# A nanobody against a MaoC domain dehydratase

The target is a MaoC domain protein dehydratase from Acidobacteriaceae, possibly one domain of it: MNLYRWPDIHLGLAHSFEAVFTEQMTKNFAELSGDINPLHVDAEYAAAAGFASPVIFGLMSSALYSQLAGVYLPGKYALLQGIDLDFNAPCFVGEVLTVKGEVTFMTEAYHRFEAKASIRKKDGKLVSKATLRIGFHGE

The starting binder is a 117-residue nanobody: QVQLQESGGGLVQAGGSLRLSCKASGITFIISDMTWYRQAPGKERELVALIFSDGFINTVDSVKGRFTISRDNVQNTVYLEMNNLKPEDTAVYYCNAEILGSWAEYWGQGTQVTVSS

Predicted complex (target, then binder):
């Protein structure tokens, strides 16, 4: 858990981490979200649509951007105020994913910054990219 | 003008070593994520190793323990130390730089590595 406060923030400040999703996490997300689309939960349906296995929900993998903001960049004092997402490729249970984020814009008047971030597979394939708008609670 | 200039390729016997260099100019190197790719004849370009601006390193399993990526932010240069080279390492090696702030990506021209048996 990082403890960055506004004075610690500068352009180019970055963080990266790895994550792997399990089948149980997919079941939990389906229950949490109510999204039971067979693309995510039915192997035969996914295969018929041309995928090797059920596709990880786009918003499930994007929960890693919430981890980026709330744990690392800036961490404990974060208030995630907005996010723009672009989905580039599917990912699957068991794949090692790398999240990288970097502070790319700052607004001193409101103690807010933008971070641009990506999720990639081990072979470098881009899964998604995001722009996060981040403030600090109590400011 | 952005330039990535690879060097250090060549012909080497199996079991030998090479050090590839990629010198960057025209970009803000310290915020760049640097990657080595390779492409063998008739194959797709594949990632070999990367080093992010935050120091994170990923090296693919096929070269793990033999190849080491590093960066020198003073000389604006990324390196690939290649040890215990095998004929299957024969490829053109490309330097890649990525800057998240602009979603920009840049490629070098490549350097040939040939490993003889």
């Amino acid at each position: 858990m990082n403890l960055y406060r506004w004075p610690d923030i500068h352009l180019g400040l970055a963080h990266s981490f790895e994550a792997v999703f399990t089948e149980q996490m997919t079941k939990n997300f389906a229950e949490l979200s109510g999204d039971i689309n067979p693309l995510h939960v039915d192997a035969e349906y996914a295969a018929a649509a041309g995928f090797a296995s059920p596709v990880i929900f786009g918003l499930m993998s994007s929960a890693l951007y919430s981890q980026l903001a709330g744990v690392y960049l800036p961490g404990k004092y974060a208030l995630l105020q907005g996010i723009d997402l672009d989905f580039n490729a599917p990912c699957f249970v068991g794949e090692v994913l790398t999240v990288k984020g970097e502070v790319t814009f700052m607004t001193e008047a409101y103690h807010r910054f933008e971070a641009k971030a990506s999720i990639r597979k081990k072979d470098g394939k881009l899964v998604s990219k995001a722009t996060l708008r981040i403030g600090f609670h109590g400011e | 003008q952005v330039q990535l200039q690879e060097s250090g390729g060549g012909l080497v016997q199996a079991g030998g070593s090479l050090r590839l260099s990629c010198k960057a100019s025209g970009i803000t190197f310290i915020i760049s994520d640097m990657t080595w790719y390779r492409q063998a004849p008739g194959k797709e370009r594949e990632l070999v190793a990367l080093i992010f601006s935050d120091g994170f390193i990923n090296t693919v399993d096929s070269v793990k323990g033999r190849f080491t990526i590093s960066r020198d932010n003073v000389q604006n240069t990324v390196y690939l130390e290649m040890n215990n080279l095998k004929p299957e390492d024969t490829a053109v090696y490309y330097c890649n730089a990525e800057i998240l702030g602009s979603w920009a990506e840049y490629w070098g021209q490549g350097t040939q590595v040939t490993v003889s048996s």

The site lies mostly on target strands, where S16 and T98 sit near the basic residues K100, K116, R120 and K129. An adjoining loop presents K122 and D123. Residues are numbered sequentially along each chain, without an antibody numbering scheme.

All structures and binding effects here come from computation, and none is a laboratory measurement. Each variant is made from the current lead, initially the starting nanobody, and compared with it.

## CDR2 and the patch around target K100

The first variant combines S53P and D54L in CDR2, and computed binding goes down. In the lead, binder S53 hydrogen-bonds to target K100, while binder D54 rests against target A14 and H15 and hydrogen-bonds to S16, including its backbone. Neither proline nor leucine has a side chain that can make such bonds. The variant cannot be placed reliably on the target, and the loss cannot be assigned to either change alone.

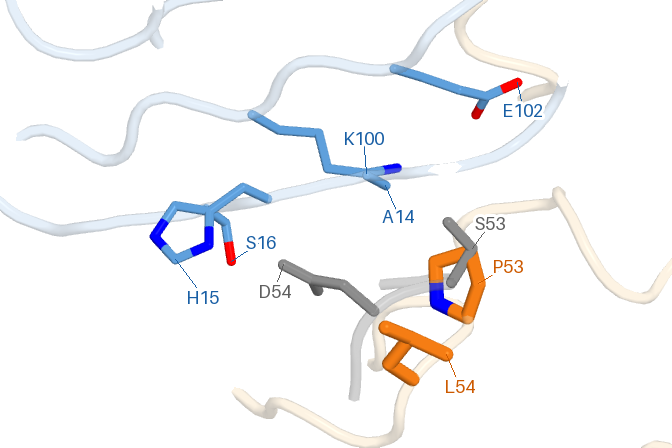
Binder changes D54L and S53P, laid onto the lead's pose near target A14, H15, S16 and K100, with old side chains gray, new ones orange and target residues blue. Only one of the repeated predictions is pictured each time, with dashes for its possible hydrogen bonds; the discussion ignores those that don't recur across predictions.

Pairing S53E with L100R in CDR3 is predicted to be strongly deleterious. Glutamate might seem a good partner for target K100, but it is longer than the serine that bonds there. Binder L100 lies against target K100 and K116, so arginine would bring positive charge between lysines. Either problem is plausible, though there is no dependable model of the complex to check.

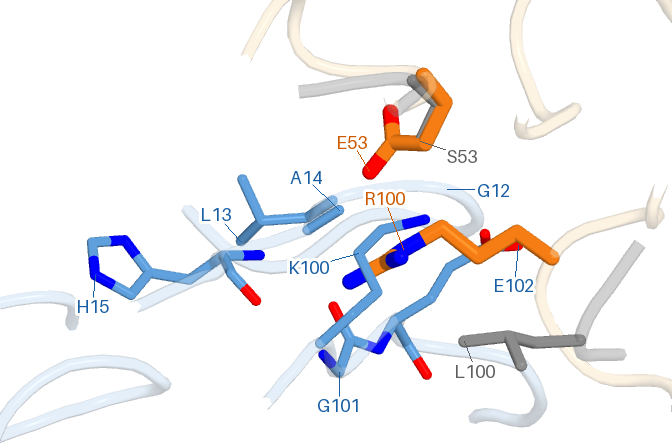
Binder L100R and S53E, laid onto the lead's pose near target A14, H15, K100 and E102.

With F52Y alone, computed binding falls sharply. The binder's F52 ring sits against target S16, T98 and K100. Tyrosine keeps the ring and adds only a hydroxyl, yet in this background no convincing pose emerges. The old contacts do not explain so large an effect.

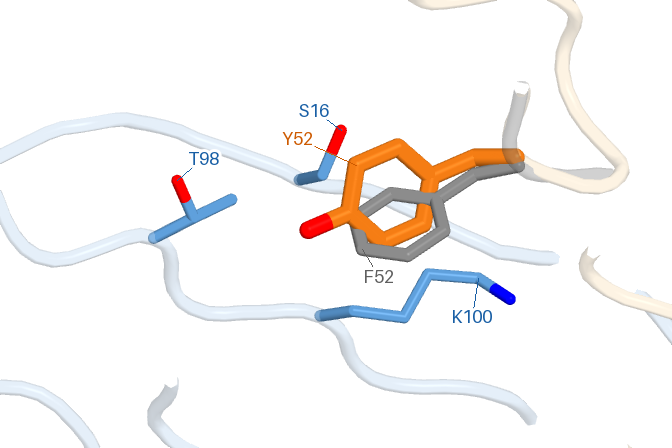
Binder F52Y, laid onto the lead's pose beside target S16, T98 and K100.

The calculation strongly disfavors D33F, in CDR1, together with L100I. Binder D33 forms a salt bridge with target K100, which phenylalanine cannot do. Isoleucine stays hydrophobic but branches closer to the backbone than leucine, which could alter the fit against target K100 and K116. The lost charge pair is a natural suspect, but the changes are not separated and the pose is uncertain.

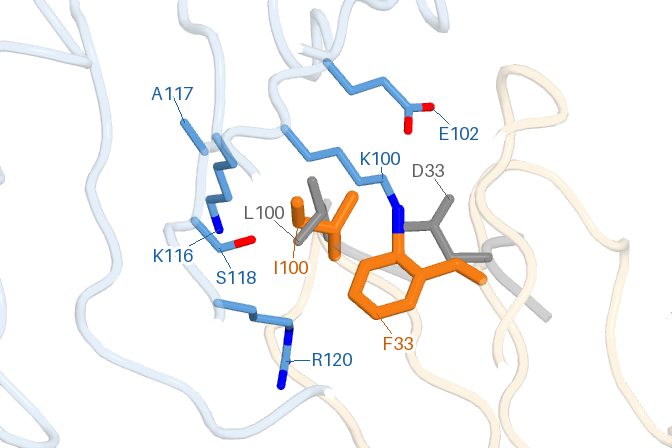
Binder L100I and D33F near target K100, K116 and R120.

F52L is predicted to be highly deleterious, and leaves the nanobody without a well-defined position. Leucine is hydrophobic too, but it lacks the flat face that binder F52 presents to target S16, T98 and K100. Hydrophobicity alone appears insufficient here.

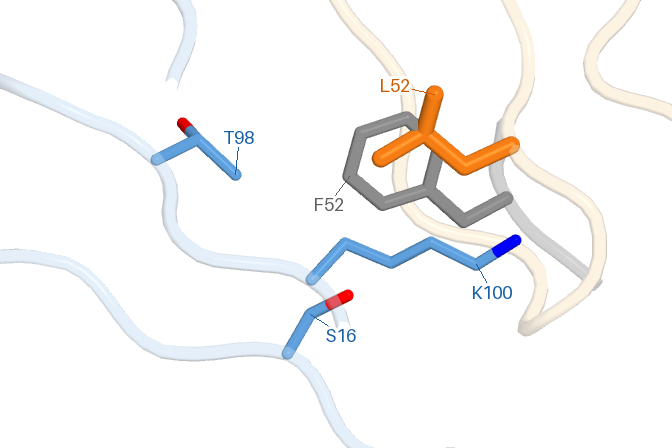
Binder F52L beside target S16, T98 and K100.

## Aromatic and charged contacts across the strands

W103Q in CDR3 sends computed binding far down. Binder W103 lies against target K116 and K129, and an indole suits lysines, offering a broad surface to their carbon chains and an electron-rich face to their charges. Glutamine offers neither, which may be why no reliable complex is found.

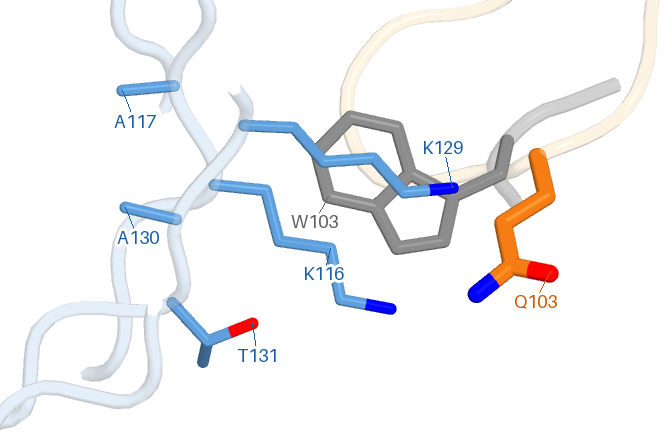
Binder W103Q, laid onto the lead's pose near target K116 and K129.

Back in CDR2, F52W is heavily disfavored by the calculation. Tryptophan preserves aromatic character but may be too bulky for the space binder F52 fills against target S16, T98 and K100. Without a trustworthy pose, crowding remains an inference.

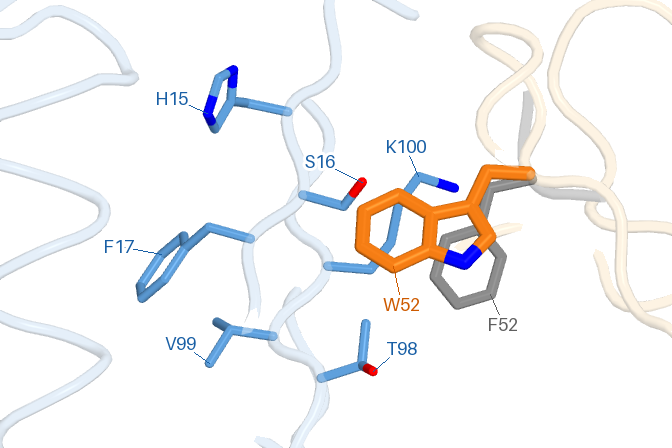
Binder F52W, laid onto the lead's pose near target S16, T98 and K100.

For the CDR3 pair E98D and W103E, the prediction is strongly deleterious. Aspartate shortens the side chain with which binder E98 reaches its salt-bridge partner, target R120. Glutamate at 103 complements target K116 and K129 in charge but gives up the ring. The binding mode becomes unclear, and since W103Q also does badly, losing the tryptophan could be enough to account for it.

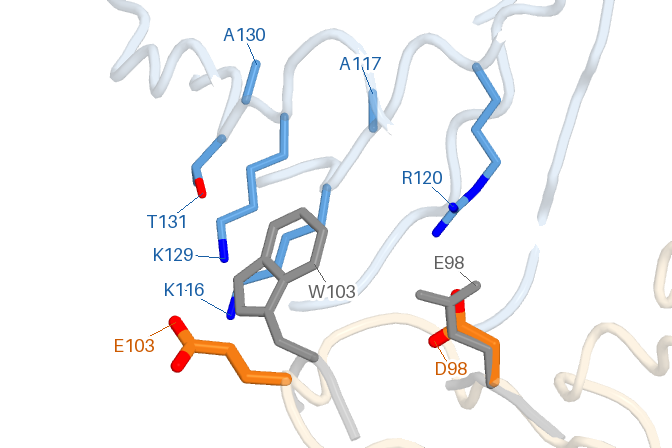
Binder W103E and E98D, laid onto the lead's pose near target K116, R120 and K129.

E98F is predicted to be strongly beneficial. The salt bridge to target R120 disappears, and the new ring only grazes that arginine. Nearby, binder D33 gains packing against target K100, and binder L100 reaches target G101 and A117. Target K116, meanwhile, loses its hydrogen bond to the backbone of binder G101 and its contact with binder W103.

These contacts do not clearly explain the size of the gain, although phenylalanine may help CDR3 settle into a better shape. A salt bridge seen in a model is evidently not always worth keeping. This variant becomes the current lead.

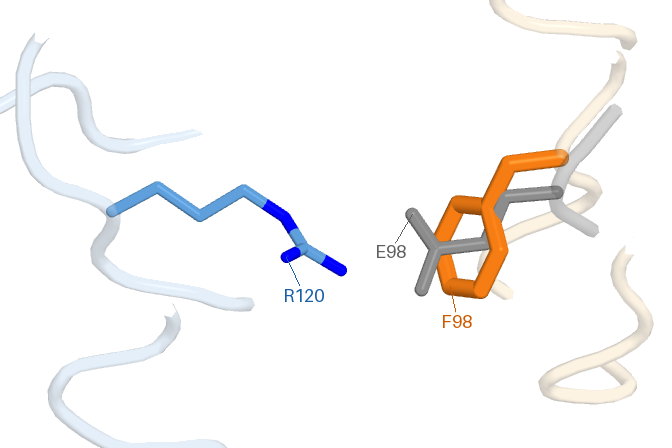
Binder E98F beside target R120.

On that lead, L100Y is predicted to be neutral. Tyrosine keeps contact with target K100, K116 and A117, trades G101 for E102 and S118, and hydrogen-bonds to S118. Binder S32 gains a hydrogen bond to target E102, binder D33 a salt bridge to target R120, and binder W103 returns to target K116. However, packing is lost between binder D33, N58 and W103 and target K100, K122 and S118, respectively. Gains and losses may cancel, and the lead keeps its leucine.

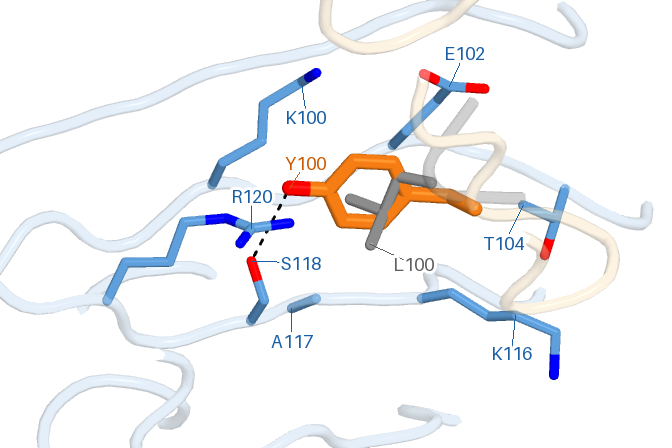
Binder L100Y among target K100, E102, K116, A117 and S118.

## CDR2 and CDR3 around target K100 and K116

Computed binding drops steeply when F52Q is combined with T59E. Glutamine replaces the binder ring against target S16, T98 and K100 with a flexible polar chain. Binder T59 has only marginal contact with target K122, so glutamate might supply a charge partner there, but no pose is firm enough to show one. The result fits a need for the ring at 52, without isolating it.

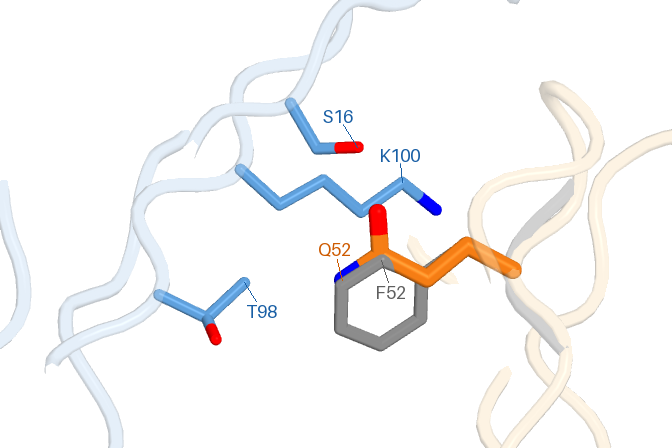
Binder F52Q, laid onto the lead's pose beside target S16, T98 and K100.

F52I is also strongly disfavored, with no credible placement on the target. As with leucine, a branched aliphatic side chain seems a poor substitute for the binder's flat ring against target S16, T98 and K100.

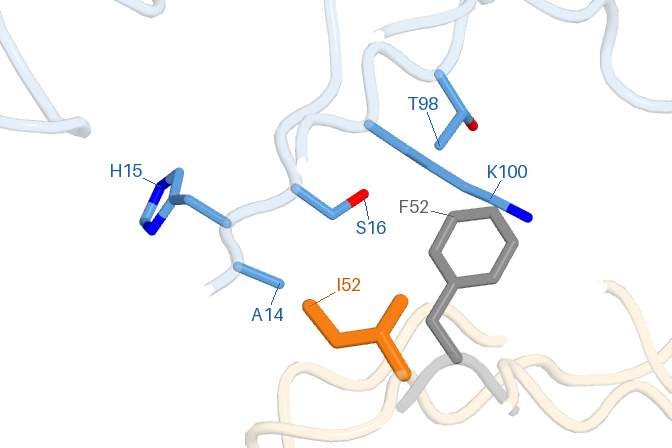
Binder F52I near target S16, T98 and K100.

When F52Y and L100Y are made together, computed binding goes up. Binder Y52 stays against target T98 and K100 but leaves S16. Binder Y100 keeps target K100, K116 and A117, leaves G101, and both touches and hydrogen-bonds to S118. Binder W103 regains target K116 while losing S118 and L126, and binder D33 loses its packing against target K100.

L100Y alone is neutral on the same lead, so Y52 appears to help in this setting, despite its large predicted cost in the starting nanobody. The contacts do not reveal why, but its effect evidently depends on F98, Y100 or both. Both tyrosines join F98 in the current lead.

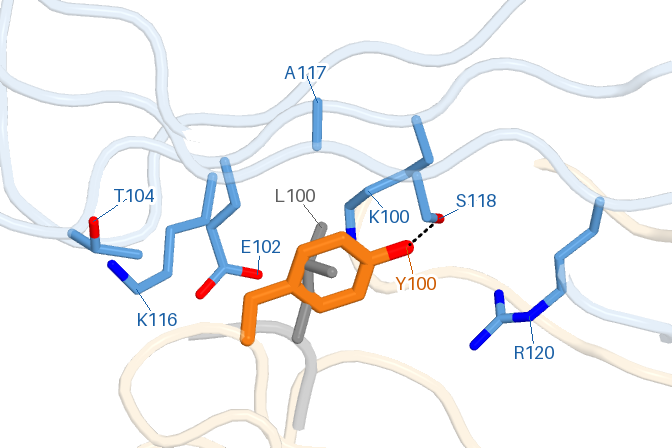
Binder L100Y near target K100, K116, A117 and S118.

G101D leaves computed binding essentially unchanged. Binder G101 only brushes target T104 and K116. The aspartate hydrogen-bonds to K116 through its backbone, with no salt bridge from its side chain, and that bond may be too little to offset the lost flexibility of glycine. The change is not kept.

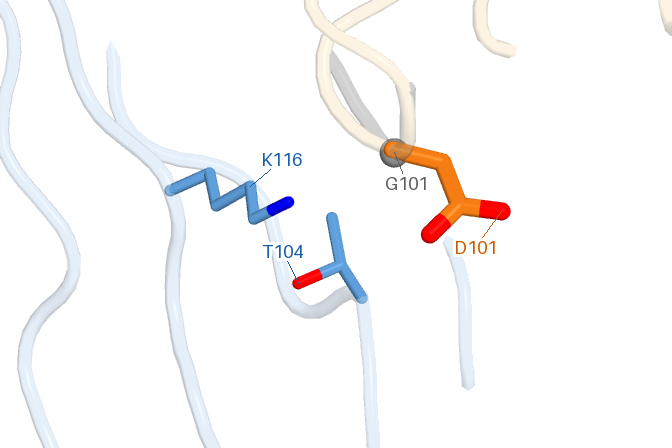
Binder G101D near target T104 and K116.

## CDR1 and its neighbors

The calculation favors S32P. Neither serine nor proline at this binder position makes lasting contact with the target, so the effect is probably indirect, perhaps through proline restricting the shape of CDR1. Binder D54 gains packing against target S16, and binder W103 against target A130. Binder D33 also comes near the like-charged target E102, a possible cost that does not erase the predicted gain. P32 is carried into the current lead.

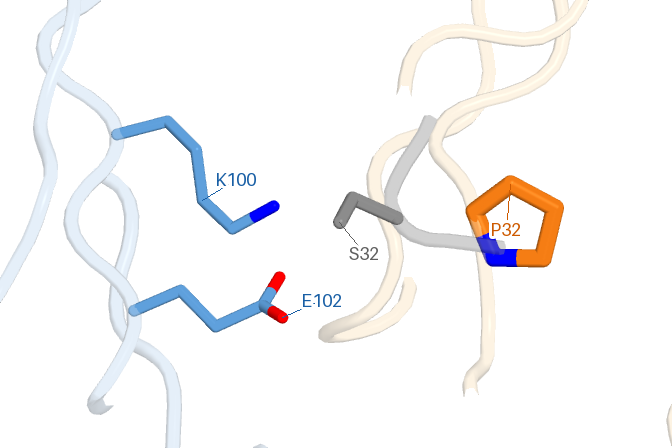
Binder S32P near target K100 and E102.

D33E with Y52N is predicted to be severely deleterious. Glutamate keeps the charge of binder D33 but lengthens a side chain already paired with target K100 and close to E102. Asparagine removes the binder ring from target T98 and K100. The pose is no longer well determined, which agrees with the other losses of that ring, though D33E may contribute.

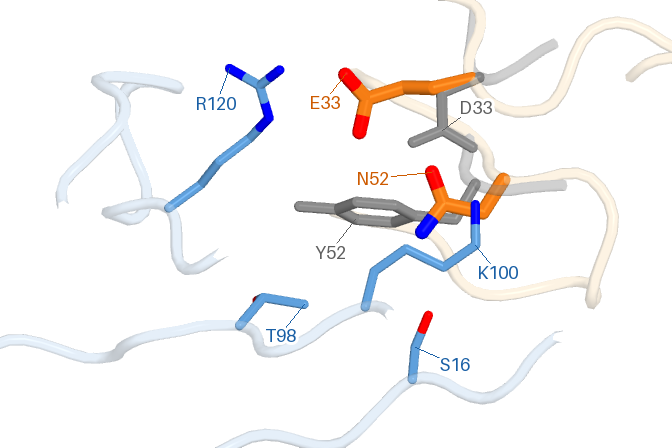
Binder Y52N and D33E, laid onto the lead's pose near target T98, K100 and R120.

## The whole interface

The best design carries S32P, F52Y, E98F and L100Y. Its computed binding is far better than that of the start, and its interface is predicted with confidence.

Its sequence is: QVQLQESGGGLVQAGGSLRLSCKASGITFIIPDMTWYRQAPGKERELVALIYSDGFINTVDSVKGRFTISRDNVQNTVYLEMNNLKPEDTAVYYCNAFIYGSWAEYWGQGTQVTVSS

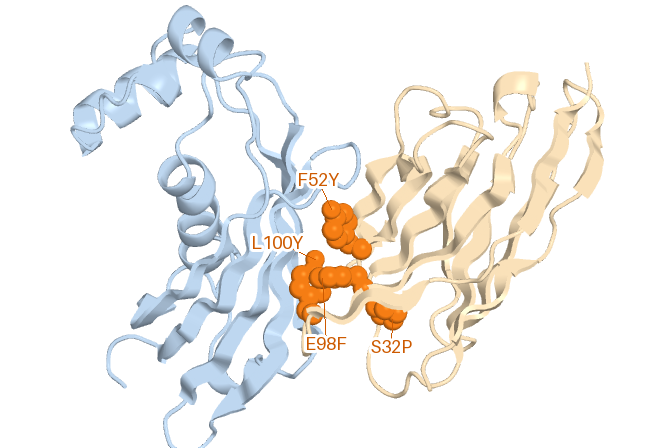
The final complex, with the target pale blue, the binder pale orange and side chains that differ from the start as orange spheres.

## What this target wants from a binder

The predictions favor aromatic side chains against the target's lysines. Binder position 52, on target T98 and K100, does best with a single ring: phenylalanine at first, and tyrosine once F98 and Y100 are present. Binder W103 covers target K116, K129 and A130. Binder Y100 spans target K100 to S118 and hydrogen-bonds to the latter, but shows a predicted gain only alongside Y52.

Short polar side chains surround these rings. Binder D33 pairs with target K100, binder S53 bonds to target K100 and E102, and binder D54 bonds to target S16. Variants that alter them are all disfavored, though each carries a second change. Binder F56 on target S16, E18 and T98, binder N58 at target K122, and binder L47 on target D123 complete the modelled interface but are untested.

With little or no direct contact, phenylalanine at binder 98 and proline at binder 32 are both favored, possibly because they shape the loops. The predictions argue against aliphatic, amide or oversized side chains at binder 52, against giving up W103, and against assuming that added negative charge will help simply because the site is rich in lysine.